Mutating a minibinder against ribonuclease VapC

The target is ribonuclease VapC from an Acidobacteriota bacterium: MFPGIRLQEGASNAVIIVDTSVLSRAFRRRRSGPDESTIQRALQELMASELPLGLPGVVLQEILSGIRSERQFEDLREMLLASFTILPATVSDHVEAARLKNTCERQGLNVSGIDCLIAVCAITGNHELLAVDDDFPAIARHAPLKMYQATA

The starting design is a 91-residue minibinder: MSELLKRKFKIIERIKEFGLKVDPKLLDKLKKAAESEDDEKILEYAKKVLKALKKEKESVKDIDAIFVVISMKNFYLGGYPKELKEKREKQ

Predicted structure:
Amino acid sequence: MFPGIRLQEGASNAVIIVDTSVLSRAFRRRRSGPDESTIQRALQELMASELPLGLPGVVLQEILSGIRSERQFEDLREMLLASFTILPATVSDHVEAARLKNTCERQGLNVSGIDCLIAVCAITGNHELLAVDDDFPAIARHAPLKMYQATA
Amino acid sequence: MSELLKRKFKIIERIKEFGLKVDPKLLDKLKKAAESEDDEKILEYAKKVLKALKKEKESVKDIDAIFVVISMKNFYLGGYPKELKEKREKQ
Repeated sequence: MFPGIRLQEGASNAVIIVDTSVLSRAFRRRRSGPDESTIQRALQELMASELPLGLPGVVLQEILSGIRSERQFEDLREMLLASFTILPATVSDHVEAARLKNTCERQGLNVSGIDCLIAVCAITGNHELLAVDDDFPAIARHAPLKMYQATA
Repeated sequence: MSELLKRKFKIIERIKEFGLKVDPKLLDKLKKAAESEDDEKILEYAKKVLKALKKEKESVKDIDAIFVVISMKNFYLGGYPKELKEKREKQ
């Protein structure tokens, strides 16, 4: 938007994108484990920061599509919409995600189209990505994807 | 009552439900500011509530409670999508 091509706009709109792997663990189970402790710590750090959170539309869809209870669906939908800026994909994002998937496969990486779309959303918006899926660090070796690293 | 106002009150209620460490008088001031739609007071009191929650961050360990605080930050301090705040400047 308008901040459009104005130079003071782009960088100030950066968010931390949260991937499905983080959210599914956060809302599906309460069992302890190394991933869960790491996720809790990262989310506490983001909670205490000034950084806004972003959620790609495809991640919103993935999280909600597995929920059979209408009550639970509406409760989670409301919480996600309250907690995140929703980031819809553009036509260009879809094209670049396909290109990224082809590039990764030529390098021997078996990555999903959805993960590539999430990565492109982060790259094109100059956002950082919080994920626990090993595929994203692998994608980052072949694209300018920035991973959010929790302090310490 | 508007949908935005309902969501503001729901966030305040969830802060209370999780027993988060915030002065109840400050929460009441935020609620009253939201009711009157006084943006300056909403911003003032929301910042104070968030400062108190950040100061006690080690006590906010439940993931659901963490997201209550995140939703308060996002909703009260301007985390809305840009297109909702304005229809882009000069158009």

The site is largely helical. The target offers a hydrophobic patch that includes F27, L43, M47, L53, M79 and F84, bordered by polar Q40 and Q44 and acidic E45, E50 and E78. The binder covers it mainly with helix 4, joined by the preceding loop and parts of helices 1 and 3.

Every structure and change in binding described here is predicted, and none is measured. Each trial mutates the binder and is compared with the reference, the best design so far, which is initially the starting design. Mutations carry forward only when a trial yields a new reference.

Trial 1 is N74→I + E89→V. In helix 4, N74 hydrogen-bonds to the backbone of target A82 and rests against target S83, while E89 has no steady partner. In this model, the pair appears to leave the binder far worse at binding the target. No reliable bound arrangement emerges. Isoleucine's side chain cannot form the hydrogen bond, a plausible cause, though the two mutations are not separated.

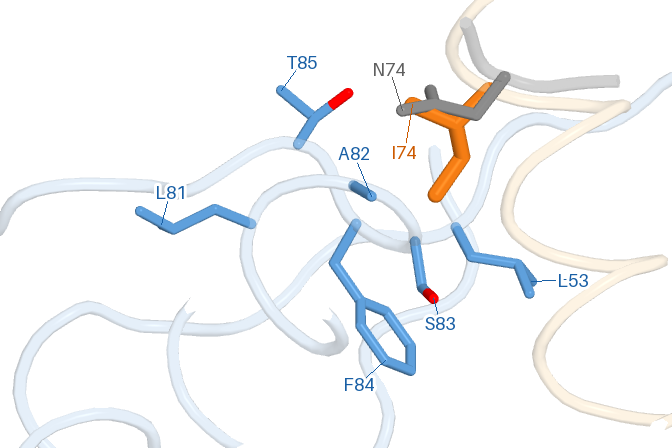
N74→I beside target L53 and L81 to T85, with the old side chain gray, the new one orange and target residues blue. Here and below, any dashes link polar atoms that lie close in one sampled model; only those that persist from model to model count as bonds in the text.

Trial 2 makes I70→L, at a helix 4 position touching target M47, L53 and S83. The short version: likely no change in binding. Leucine keeps the first two contacts and loses the third, while binder F67 reaches target L23 and binder K73 gains a hydrogen bond to target S49. An equally large hydrophobic side chain seems to serve about as well.

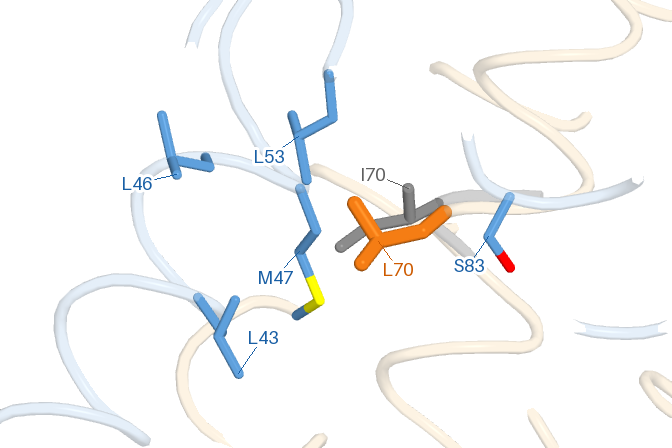
I70→L among target L43, L46, M47, L53 and S83.

Trial 3 combines F67→N + N74→M. Binder F67, in helix 4, nestles among target F27, L43, M79, S83 and F84, and binder N74 bonds to target A82. The model suggests that the combination leaves affinity far lower than before. The binder can no longer be placed with confidence. Putting a polar amide in the hydrophobic patch and removing a hydrogen bond could each contribute.

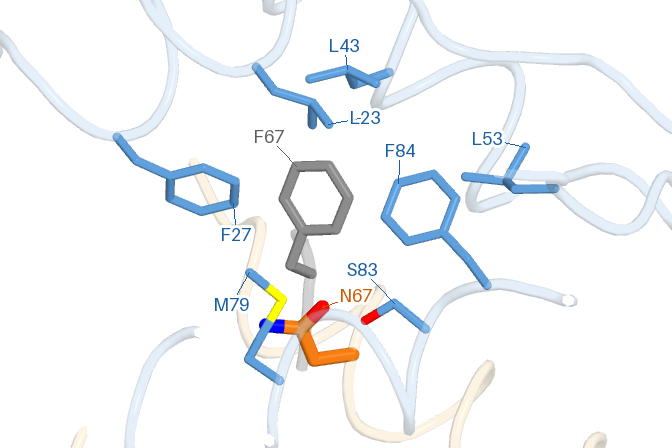
F67→N overlaid on the reference pose, near target F27, L43, M79 and F84.

Trial 4 is K54→H in helix 3. The lysine touches target A48, hydrogen-bonds to its backbone and forms a salt bridge with target E50. Should this mutation be made, recognition of the target is expected to continue about unaltered. Histidine keeps only the packing. The binder shifts, its F67 trading target S83 for L23 and its K73 meeting target E50, so the lost polar links may be dispensable or compensated.

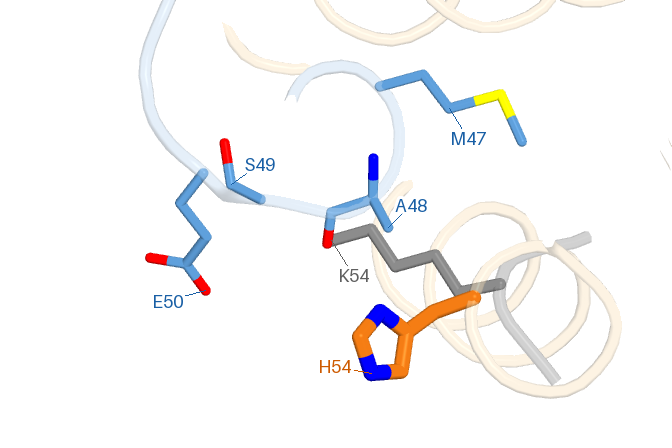
K54→H beside target M47, A48, S49 and E50.

Trial 5 makes K61→R, at a loop residue that only grazes target Q40 and Q44. Upon this mutation, the complex is predicted to form far less readily. No dependable pose results. Arginine keeps the charge in a bulkier group, but the lysine's faint contacts do not explain so large a loss.

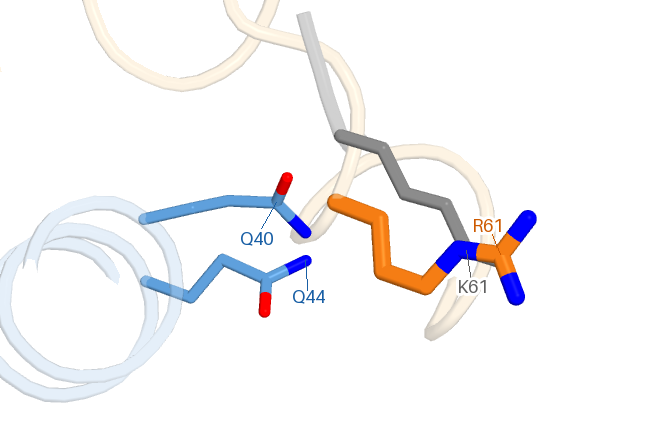
K61→R overlaid on the reference pose, near target Q40 and Q44.

Trial 6 is N74→L alone, replacing the amide that bonds to target A82 and touches target S83. As a result, computed affinity decreases sharply, and the binder's position becomes uncertain. Leucine is close to asparagine in size but has no polar group, which suggests that the hydrogen bond matters. Its loss could also account for trials 1 and 3.

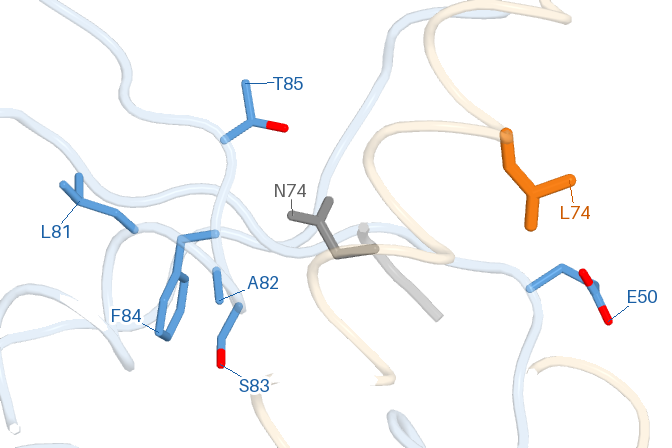
N74→L overlaid on the reference pose, near target E50 and L81 to T85.

Trial 7 pairs F67→L + F75→H. Binder F67 sits in the hydrophobic patch, whereas F75 only brushes target A82. In this model, these mutations appear to leave the binder much worse at binding the target. There is no trustworthy pose to inspect. Leucine may fill the space less well than an aromatic ring, although F75→H could share the blame.

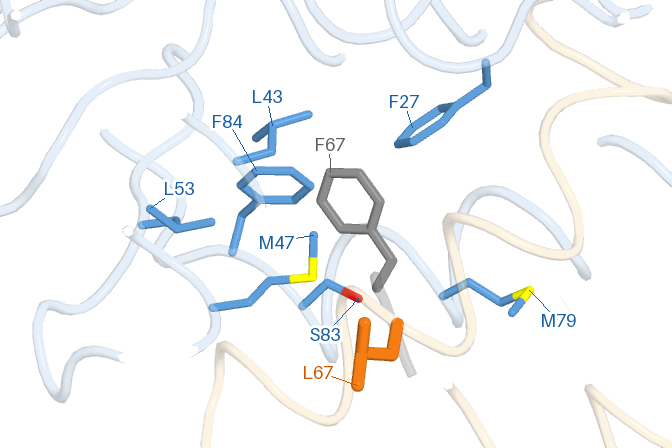
F67→L among target F27, L43, M47, M79 and F84.

Trial 8 makes L77→E, at a helix 4 position with no lasting target contact. In short: likely better binding, and this variant becomes the reference. The new glutamate lies near target E50, a normally unfavorable pairing of like charges. Binder F67 also gains target L23, but it does so without benefit in trials 2 and 4, so the contacts leave the improvement unexplained.

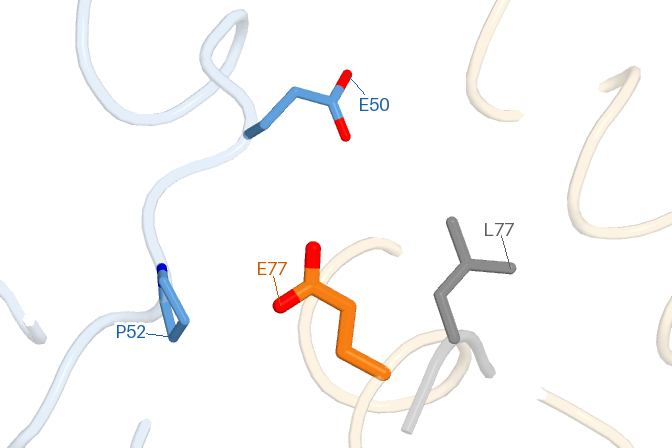
L77→E near target E50 and P52.

Trial 9 is K29→E + V60→I. K29, in helix 2, has no regular target partner, while V60, in the loop, touches target M47 and hydrogen-bonds through its backbone to target Q44. The model suggests that the pair leaves affinity about where it was. Isoleucine preserves both interactions, probably because it resembles valine and the bond needs no side chain. Binder K61 picks up target Q40, and binder F67 loses target L23.

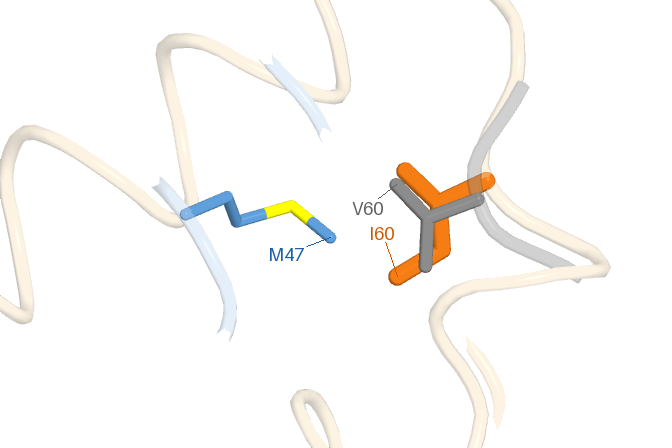
V60→I beside target M47.

Trial 10 combines F9→L + I70→L + Y80→F. Only I70 steadily touches the target, at M47, L53 and S83. Should these mutations be made, recognition is predicted to deteriorate greatly. L70 again loses target S83. In helix 1, binder R7 gains target L81 and binder K10 loses its salt bridge to target E78. Since I70→L alone is neutral in trial 2, suspicion falls on the other mutations, which might disturb the binder's own packing.

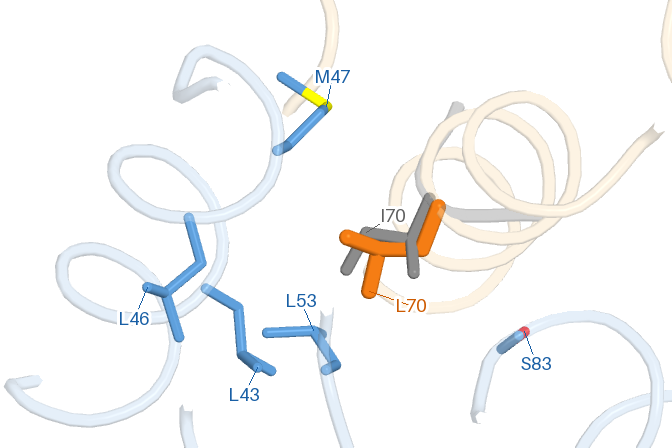
I70→L with target L43, L46, M47, L53 and S83.

Trial 11 is V60→M + S71→F + N74→Q. V60 meets target Q44 and M47, S71 lies against target A82, and N74 bonds to that alanine while touching target S83 and F84. Upon these mutations, the modelled complex forms much less readily and has no well-defined pose. Phenylalanine may crowd the target, and glutamine may be too long to keep the hydrogen bond, but no mutation is isolated.

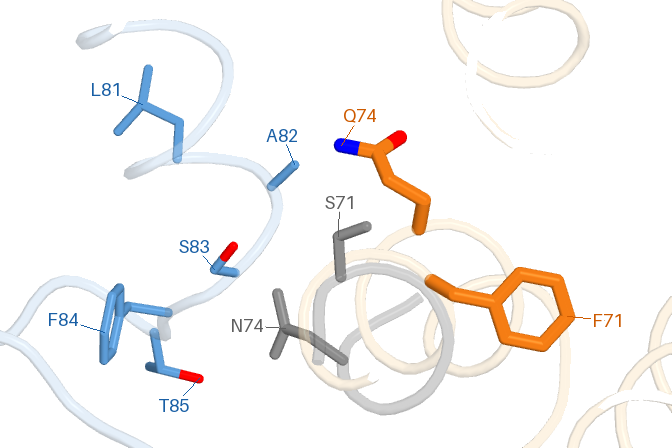
N74→Q + S71→F overlaid on the reference pose, near target L81 to T85.

Trial 12 pairs F67→M + K73→L. In the reference, F67 occupies the hydrophobic patch, and K73, also in helix 4, touches target M47 and bonds to the backbone of target L51. As a result of the pair, predicted affinity decreases steeply. New contacts cannot be assigned reliably. Losing the rigid ring, the lysine's hydrogen-bond donor or both may be responsible.

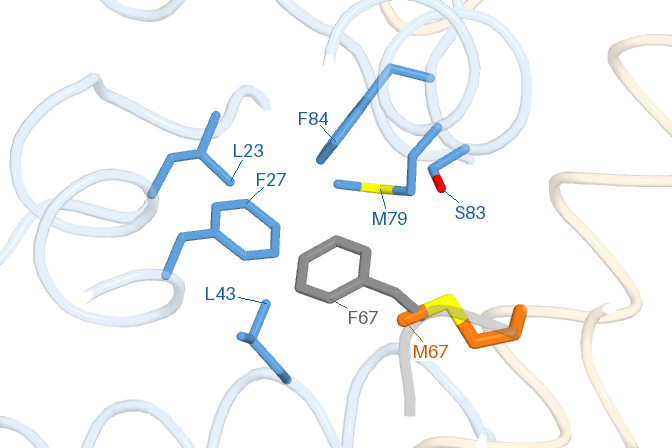
F67→M overlaid on the reference pose, near target L23, F27, L43, M79 and F84.

Trial 13 makes K54→Y + S71→N + K73→G. K54 engages target A48, S49 and E50, S71 touches target A82, and K73 meets target M47 and L51. In this model, the set appears to leave the binder far worse at binding, with no convincing placement. Glycine removes the side chain at position 73 and tends to destabilize helices, though the other mutations may also contribute.

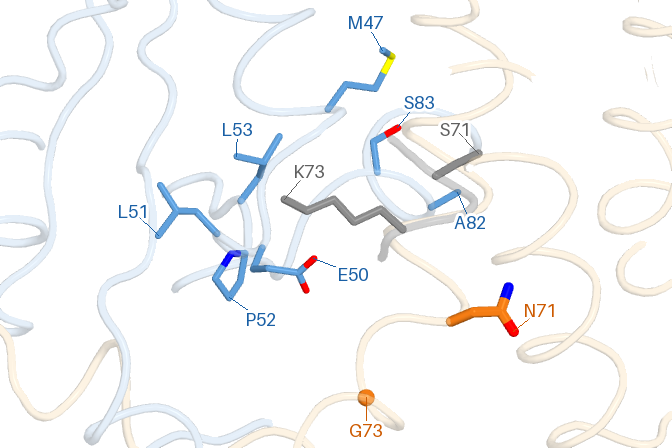
K73→G + S71→N overlaid on the reference pose, near target M47, L51, A82 and S83.

Trial 14 is V69→T + E77→P, both in helix 4. V69 leans on target M47, and E77 lies near target E50. The short version: likely much worse binding. The bound geometry is uncertain. Proline may distort the helix, and threonine brings a hydroxyl to a hydrophobic contact, so either could be the cause.

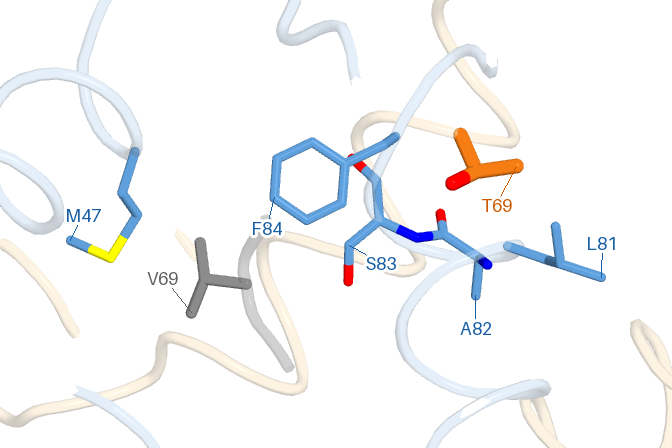
V69→T overlaid on the reference pose, with target M47 and L81 to F84.

Trial 15 combines L4→A + R7→Q + E56→Q. R7, in helix 1, skims target L81, while L4 in the same helix and E56 in helix 3 have no persistent target contact. The model suggests that the combination leaves affinity higher than before, making it the reference. Q7 lightly touches target E78 and A82. Binder K57, K61 and I63 gain packing against target Q44, Q40 and L43, respectively, and binder E77 is no longer close to target E50. The benefit may come from a subtly different seating, with no single mutation earning the credit.

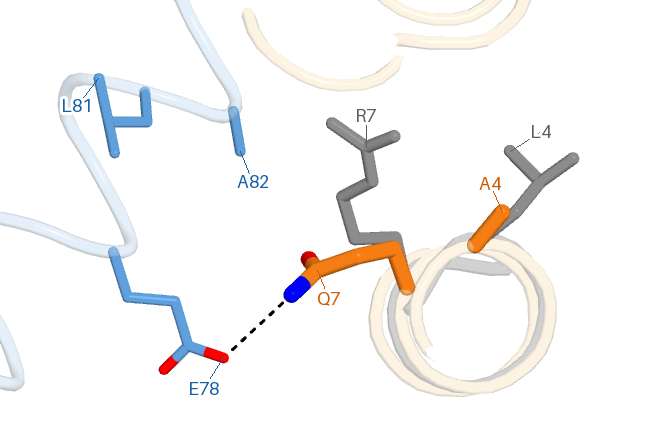
R7→Q + L4→A with target E78, L81 and A82.

Trial 16 is K8→Q + V60→I. K8, in helix 1, lacks a steady target partner, and V60 touches target M47 and bonds through its backbone to target Q44. Should both be made, recognition is expected to improve, so the pair is kept. Q8 makes no steady contact either, and I60 keeps the hydrogen bond but loses target M47. Binder K10 and K57 lose packing against target E78 and A48, respectively, and binder K54 loses its bond to target S49. These losses do not explain the gain. V60→I also belongs to the neutral pair in trial 9, so K8→Q or the changed background may matter.

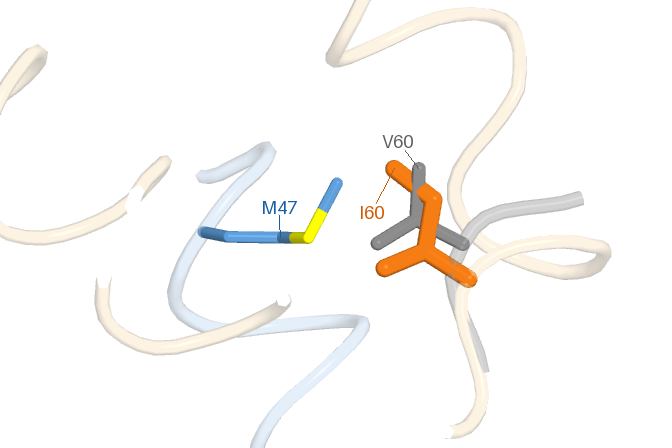
V60→I next to target M47.

The best design carries L4→A + R7→Q + K8→Q + E56→Q + V60→I + L77→E and is predicted to bind far better than the start, with a confidently modelled interface: MSEALKQQFKIIERIKEFGLKVDPKLLDKLKKAAESEDDEKILEYAKKVLKALKKQKESIKDIDAIFVVISMKNFYEGGYPKELKEKREKQ

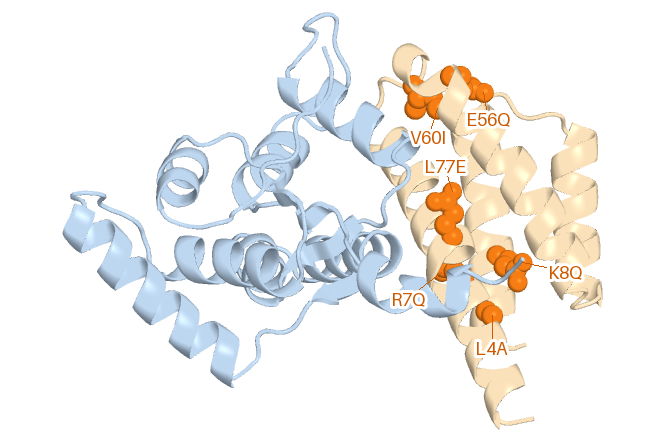
The final complex, with the target pale blue, the binder pale orange and side chains that differ from the start as orange spheres.

The predictions favor a binder that lays hydrophobic side chains from helix 4 across the target's patch: I63, I66, V69, an aromatic F67, and isoleucine or leucine at position 70. Around these, they favor hydrogen-bond donors aimed at the target backbone, most clearly N74 to target A82 and, less certainly, K73 to target S49 and L51. The best design also keeps a small S71, lysine at position 61, and salt bridges from binder K10 and K57 to target E78 and E45.

The predicted gains come from mutations at or beyond the rim of the interface, with its center left intact. The predictions disfavor a hydrophobic residue at binder position 74 and arginine at 61. On the weaker evidence of combined mutations, they also argue against replacing F67 or K73, enlarging S71, or putting glycine or proline into helix 4.